# Reading a minibinder's interface with prefoldin, side chain by side chain

The starting design was a helical minibinder of 79 residues, and its target was archaeal prefoldin subunit beta.

Target sequence: MVEPPRNPEKLQSQLDDFQNLQRQAQILAMQRQQIELQLEELKMAQEELAKASGKVYKATGNLLIETTPAAAKKELTERIETMGVRAASLGKQEEKVKARGEELRQELERQVGKPEA

Starting binder: GARELIRRDRERLERLARRANTLREQVILQVQIARVEEEAEEEAGSASGPDAEAYRRFIREVRRMEARNLERIRRAMSQ

Here is the predicted structure of the unmutated complex.
Amino acid sequence: MVEPPRNPEKLQSQLDDFQNLQRQAQILAMQRQQIELQLEELKMAQEELAKASGKVYKATGNLLIETTPAAAKKELTERIETMGVRAASLGKQEEKVKARGEELRQELERQVGKPEA
Amino acid sequence: GARELIRRDRERLERLARRANTLREQVILQVQIARVEEEAEEEAGSASGPDAEAYRRFIREVRRMEARNLERIRRAMSQ
Repeated sequence: MVEPPRNPEKLQSQLDDFQNLQRQAQILAMQRQQIELQLEELKMAQEELAKASGKVYKATGNLLIETTPAAAKKELTERIETMGVRAASLGKQEEKVKARGEELRQELERQVGKPEA
Repeated sequence: GARELIRRDRERLERLARRANTLREQVILQVQIARVEEEAEEEAGSASGPDAEAYRRFIREVRRMEARNLERIRRAMSQ
């Protein structure tokens, strides 16, 4: 029965880093999911606009302001593109944070004496 | 299905928790909790209705396990 000496300060620092990376990934995922929900709403509005006849209104705060179908279509297209880029950027950041977390996970397992299996 | 996958992951974490008596075992448990939580978050995001809600409940359960085990690790390290 042999137990190698542990470096508890290094292990604690690595665990803290691991937990911080987990929190960062959770925050990024939450932000991405929020934008994806907004995108879904915009795409539904786009579908309803394509079916609309008559007057079209834009909600600004507590007001409904009359607009044109062409202006509304242009605005929806631009917002969808902008939010799509933001969602993709958050997804890439989330992926990078998870990859760093995976590297640290493997290091933690090596340090606590997981055998070469 | 979702119910079966959640049951398997819960049982795995519970087995590890019953055996986590040393710092080494507690760190291994913490790493496995994080892995299970990440998998559950992915499943919750791709599921709908009752399945998504089941995963969200499981995630809350897993986060409670995480907090308890991290506190045990902090105590073990402060000796």

The binder lay against the target with its second and third helices. Along helix 2, Leu23, Val27, Val31 and Ala34 met the target's Leu11, Val112, Arg105 and Phe18, respectively, while Glu38 and Glu42 formed salt bridges with target Lys98. From helix 3, Leu70, Ile73 and Met77 covered the target's helical surface between Leu11 and Gln19.

Every structure and every effect on binding described here was computed rather than measured. Each mutant was built on and compared with the current lead, meaning the best design up to that point.

## Val31Glu/Glu41Tyr

On binder helix 2, Val31 rested against target Arg105, and Glu41 grazed target Gln26. The mutant was predicted to be a poorer binder than the start and was dropped. It could not be placed reliably on the target, so there was no evidence that the new glutamate paired with Arg105.

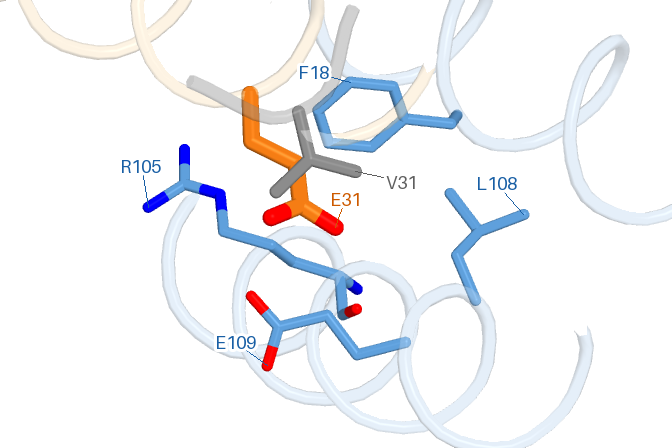
Val31Glu, with the old side chain in gray, the new one in orange, and target Phe18, Arg105, Leu108 and Glu109 in blue. Only one of the repeated predictions is pictured each time, with dashes for its possible hydrogen bonds; the text follows the consensus of the predictions, so the two can differ.

## Leu23Ala/Gln30Tyr

Binder Leu23 leaned on target Leu11, while Gln30 only brushed target Gln19. After these replacements, predicted affinity was far lower, and the start remained the current lead. No dependable binding arrangement emerged. Alanine may have surrendered a hydrophobic contact, or the bulky tyrosine may have crowded the interface.

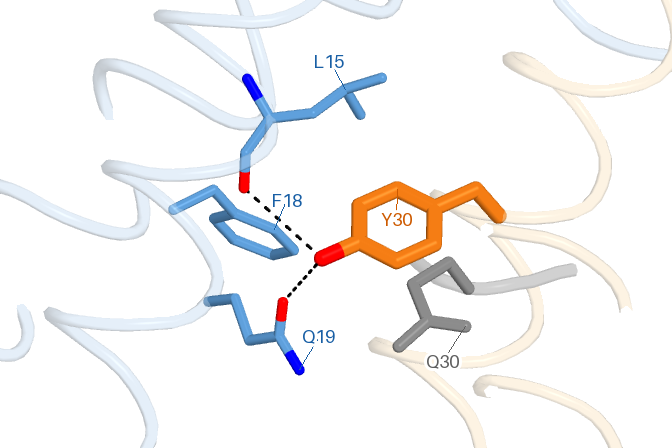
Gln30Tyr beside target Leu15, Phe18 and Gln19.

## Leu23Gly/Val31Ser

This pair changed the binder side chains facing target Leu11 and Arg105. In the calculations, the mutant underperformed the current lead by a wide margin and was discarded. Its position on the target was uncertain, but both replacements removed nonpolar surface, and glycine may also have loosened helix 2.

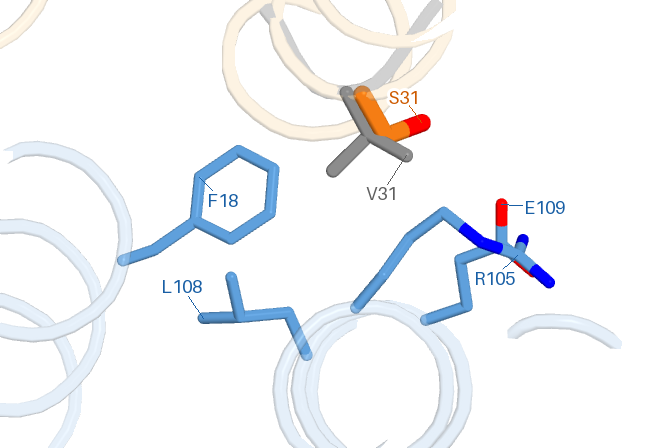
Val31Ser, overlaid on the earlier design's pose, with target Phe18, Arg105, Leu108 and Glu109.

## Glu41Phe/Leu70Met

Binder Glu41 scarcely reached target Gln26, and Leu70 on helix 3 lay against target Gln19. Predicted binding was greatly improved, and this mutant became the current lead.

Phe41 spread across target Gln26, Ala29 and Met30, while Met70 contacted target Leu15. Binder Val27 and Ile28 also gained packing, although Glu38 lost its salt bridge to target Lys98. An aromatic ring plausibly suited the partly nonpolar patch better than a carboxylate, but methionine may have shared the credit.

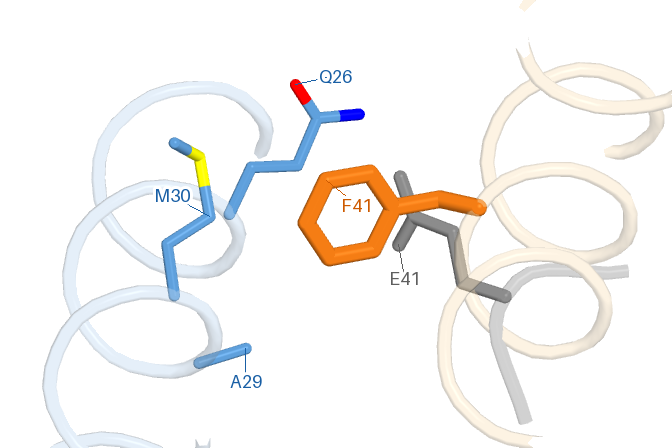
Glu41Phe with target Gln26, Ala29 and Met30.

## Arg63Asn/Met77His

On binder helix 3, Arg63 hydrogen-bonded to target Gln26 but sat near the positive charge of target Arg23. Met77 touched target Leu11 and Gln12. The mutant was modelled to stick about as well as the current lead and was not kept.

Asn63 hydrogen-bonded to target Arg23, and His77 met target Glu9 and Gln12. Relief of charge repulsion may have been offset by lost packing, including that of binder Ile73 on target Leu15.

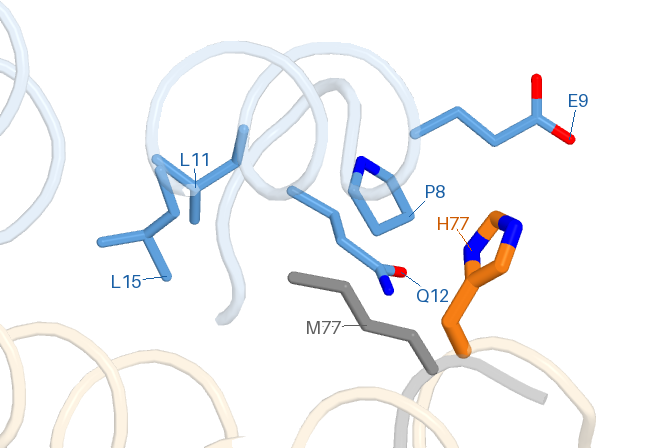
Met77His among target Pro8, Glu9, Leu11, Gln12 and Leu15.

## Arg24Ile/Glu66Asp

Binder Arg24 hydrogen-bonded to the backbone of target Val112, while Glu66 touched target Gln19 and paired with target Arg23. Expected binding was on par with that of the current lead, which stayed in place.

Ile24 nestled against target Pro4, Pro5 and Val112, perhaps making up for the lost hydrogen bond. Asp66 kept the salt bridge and hydrogen-bonded to target Gln19.

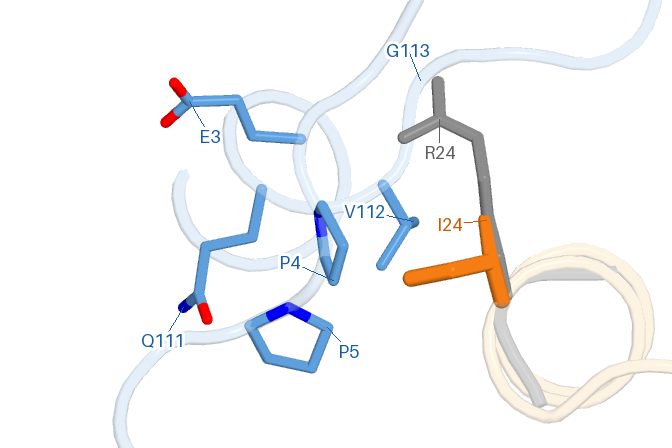
Arg24Ile near target Pro4, Pro5, Val112 and Gly113.

## Ile28Arg/Phe41Leu

Binder Ile28 contacted target Val112, Gly113 and Pro115, and Phe41 covered target Gln26, Ala29 and Met30. These replacements gave a poorer predicted binder and were set aside.

Arg28 found hydrogen bonds to the target backbone at Val112 and Gly113, but Leu41 reached only Gln26. Uncovering Ala29 and Met30 was a plausible cost, though the arginine could also have contributed.

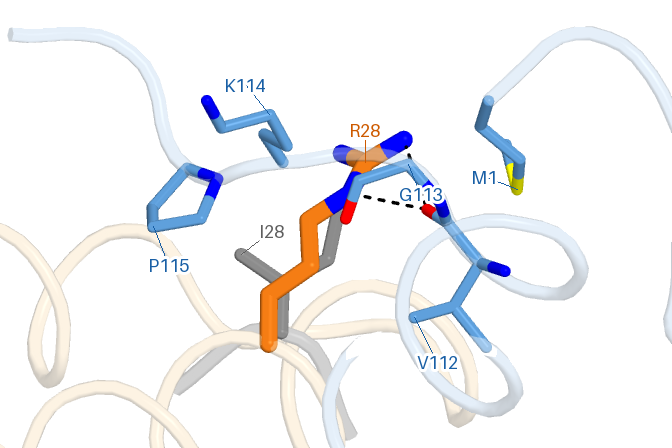
Ile28Arg with target Met1, Val112, Gly113, Lys114 and Pro115.

## Val31Leu/Met77Leu

In the current lead, Val31 touched target Arg105 and Leu108, and Met77 touched target Leu11 and Gln12. With leucine at both positions, computed affinity was higher, and both replacements were carried forward.

Leu31 spanned target Phe18 and Leu108 and made a backbone hydrogen bond with Arg105. Leu77 added target Pro8, and binder Glu38 gained a salt bridge to target Arg105. The leucines probably fitted their hydrophobic surroundings more closely, although neither was tested alone.

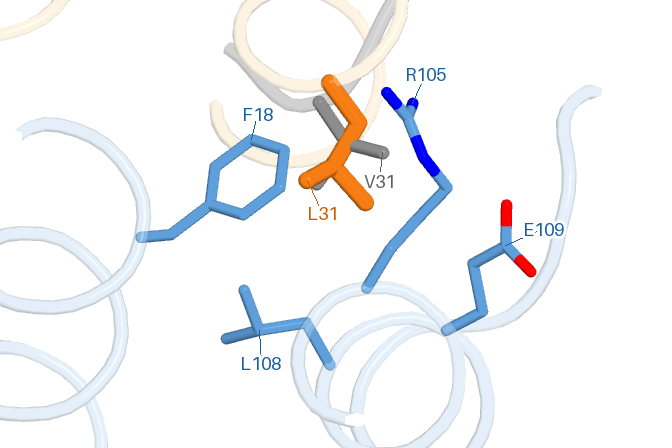
Val31Leu facing target Phe18, Arg105, Leu108 and Glu109.

## Thr22Ser/Arg24Glu/Ile28Gln/Glu66Lys

Thr22 sat in a binder loop without a steady partner. Binder Arg24 held target Val112, Ile28 touched target Pro115, and Glu66 engaged target Gln19 and Arg23. The mutant was predicted to outperform the current lead and took its place.

Gln28 hydrogen-bonded to the backbone of target Val112 and lay along the following loop through Pro115. Glu24 met target Pro4 and Val112, Lys66 traded the salt bridge for a hydrogen bond to target Gln22, and Ser22 stayed out of contact. Elsewhere, binder Arg35 paired with target Glu102, while Gln30 and Glu37 gained hydrogen bonds. The broader polar network may explain the gain, which could not be assigned to any one replacement.

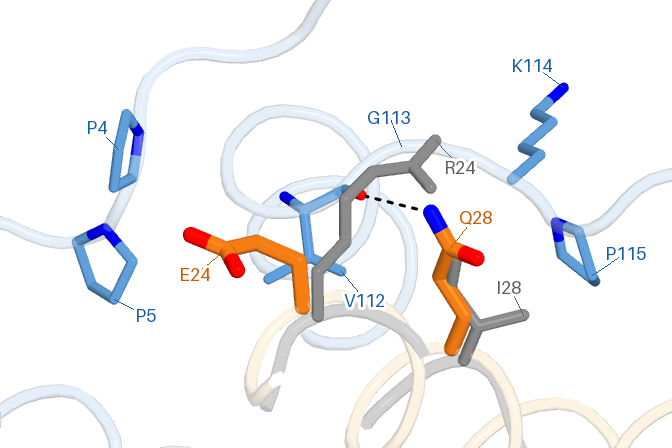
Ile28Gln and Arg24Glu with target Pro4, Pro5 and Val112 through Pro115.

## Arg12Phe/Glu24Ile

Arg12 on binder helix 1 skimmed target Glu116 and Ala117, while Glu24 rested on target Pro4 and Val112. Predicted binding was severely impaired, and the pair was dropped.

There was no trustworthy model of the complex to explain this. Isoleucine had been tolerated at position 24 earlier, casting some suspicion on Phe12, but the surrounding residues had since changed.

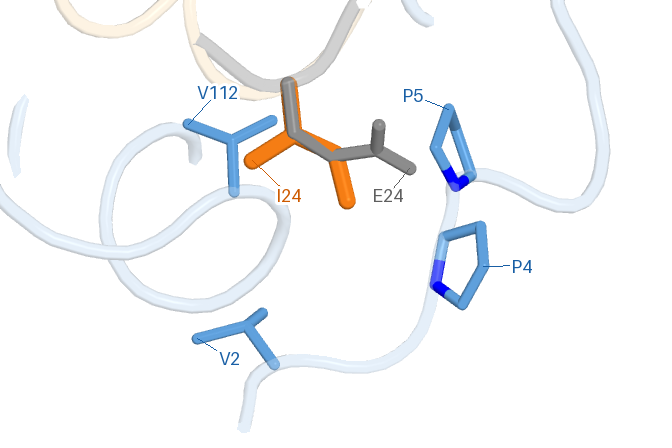
Glu24Ile, overlaid on the earlier design's pose, with target Val2, Pro4, Pro5 and Val112.

## Glu38His/Arg63His

Binder Glu38 touched target Gln22 and paired with target Arg105, while Arg63 hydrogen-bonded to target Gln26. The mutant was modelled to stick less well than the current lead and went no further.

His38 only grazed target Gln22 and Lys98, and His63 had no lasting partner. Binder Arg35 also lost its bridge to target Glu102. Losing these polar links probably outweighed the packing gained nearby.

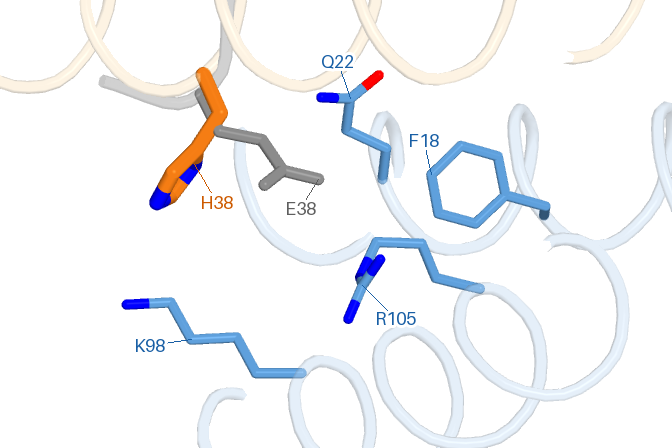
Glu38His among target Phe18, Gln22, Lys98 and Arg105.

## Val27Ala/Glu42Asp

Binder Val27 touched target Leu15 and Val112, and Glu42 paired with target Lys98. After both were shortened, predicted affinity was about the same, and the current lead was retained.

Ala27 kept only Val112, and Asp42 lost the salt bridge. Those lost contacts may have mattered little, or renewed packing of binder Leu23 on target Leu11 may have compensated.

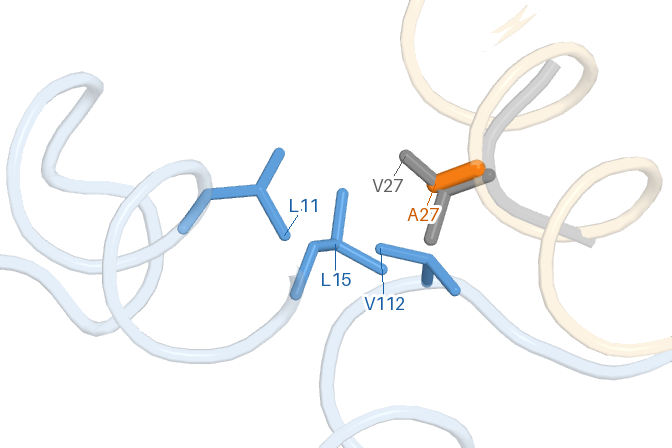
Val27Ala with target Leu11, Leu15 and Val112.

## Leu31Ser/Phe41Leu

Binder Leu31 lay on target Phe18 and Leu108, and Phe41 on target Gln26, Ala29 and Met30. The mutant was predicted to be a far poorer binder and was rejected. Its placement was too uncertain to read contacts from, but shrinking both side chains, and making one polar, plausibly weakened both hydrophobic patches at once.

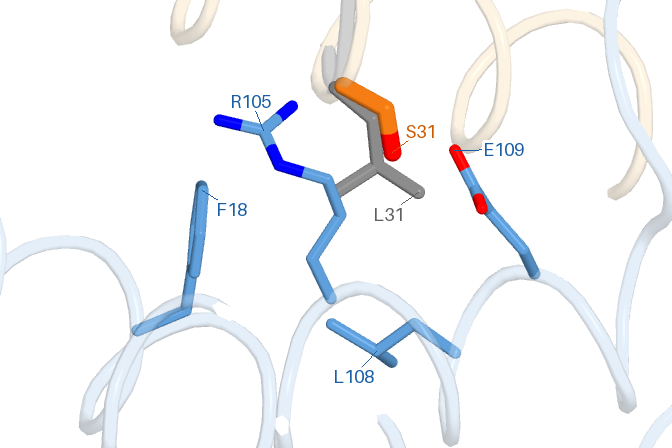
Leu31Ser, overlaid on the earlier design's pose, with target Phe18, Arg105, Leu108 and Glu109.

## Glu37Asp/Leu77Gln

Binder Glu37 hydrogen-bonded to target Gln22 and Gln26, while Leu77 sat against target Pro8 and Gln12. Computed affinity fell sharply, so neither replacement was kept.

Asp37 hardly reached the glutamines, and Gln77 made no steady contact. The binder also shifted, and its Gln28 lost touch with the target loop. Aspartate may have been too short, glutamine too polar, or both.

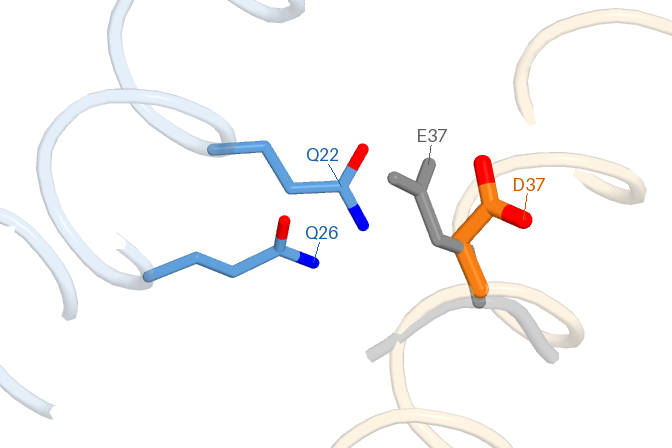
Glu37Asp opposite target Gln22 and Gln26.

## Arg15Leu/Gln32Phe

At the interface's edge, binder Arg15 brushed target Ala117, and Gln32 brushed target Pro115. The mutant was predicted to perform like the current lead and was not adopted.

Phe32 settled against the proline, while the new leucine found no partner. Extra packing on this probably flexible tail seemed to add little.

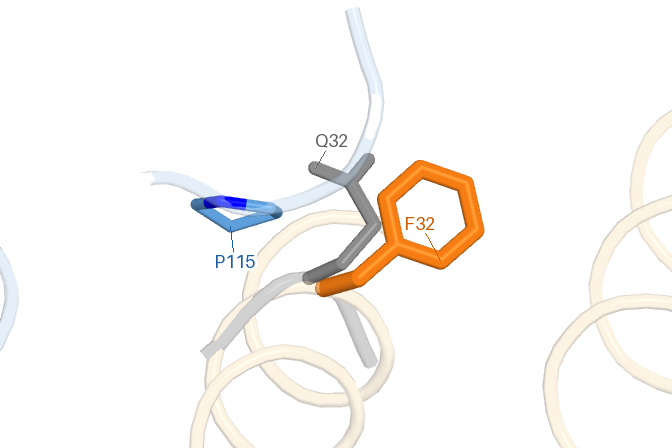
Gln32Phe next to target Pro115.

## Glu38Asp/Arg74Tyr

Binder Glu38 and Arg74 formed salt bridges with target Arg105 and Asp16, respectively. Predicted binding was preserved, and the current lead stood.

Asp38 hydrogen-bonded to target Gln22 and Gln26, while Tyr74 leaned on target Gln12 and hydrogen-bonded to Asp16. These interactions apparently made up for the lost bridges, including that between binder Arg35 and target Glu102.

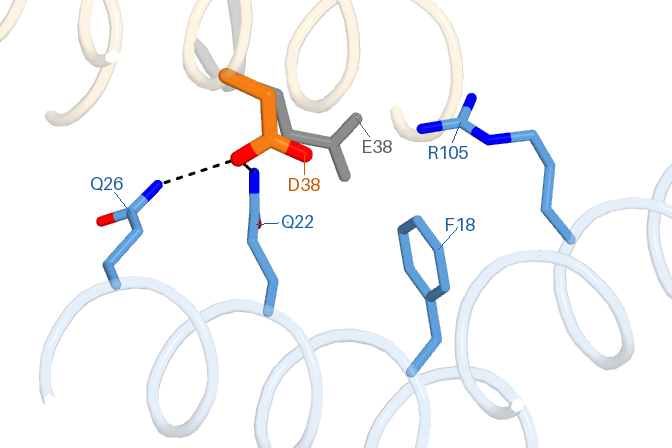
Glu38Asp with target Phe18, Gln22, Gln26 and Arg105.

## Arg12Asn/Arg15Tyr

Both arginines lay on binder helix 1, in glancing contact with the target's tail around Glu116 and Ala117. The mutant was expected to stick as well as the current lead and was not carried forward. Neither new side chain held the target steadily, suggesting that the arginines' light contacts were dispensable.

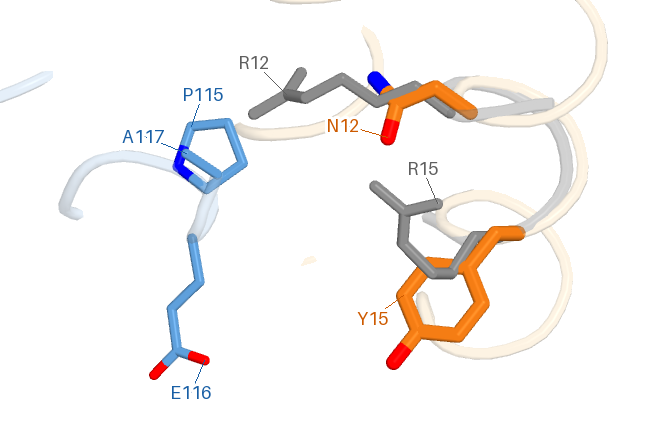
Arg12Asn and Arg15Tyr with target Pro115, Glu116 and Ala117.

## What this target wants from a binder

The best design carried Thr22Ser/Arg24Glu/Ile28Gln/Val31Leu/Glu41Phe/Glu66Lys/Leu70Met/Met77Leu and was predicted to bind far better than the start, with a confidently modelled interface.

Final binder: GARELIRRDRERLERLARRANSLEEQVQLQLQIARVEEEAFEEAGSASGPDAEAYRRFIREVRRMKARNMERIRRALSQ

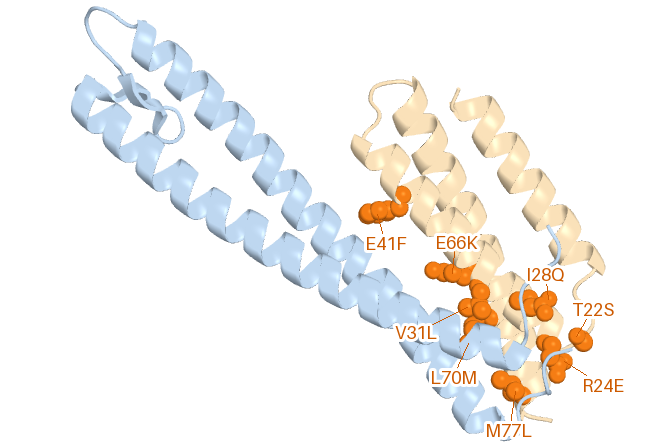
The final complex, with the target in pale blue, the binder in pale orange, and side chains that differ from the start as orange spheres.

Because replacements always came in groups, preferences at single positions remain inferences. On helix 2, the predictions favor sizeable hydrophobic side chains: leucine at 31 against target Phe18 and Leu108, and phenylalanine at 41 over target Gln26, Ala29 and Met30. On helix 3, they favor Met70 and Ile73 on target Leu15, and Leu77 by target Pro8 and Gln12.

Around this packing, they favor polar side chains able to reach their partners: Gln28 for the target backbone at Val112, Glu37 and Lys66 for the target's glutamines, and an acidic residue at 38. Individual salt bridges appear exchangeable, and the changes tried on helix 1 brought no predicted gain.

The replacements to avoid are those seen only in weaker predicted binders, above all serine or glutamate at 31, leucine at 41, alanine or glycine at 23, and aspartate at 37 together with glutamine at 77. Phenylalanine at 12 and the histidine pair at 38 and 63 also call for caution.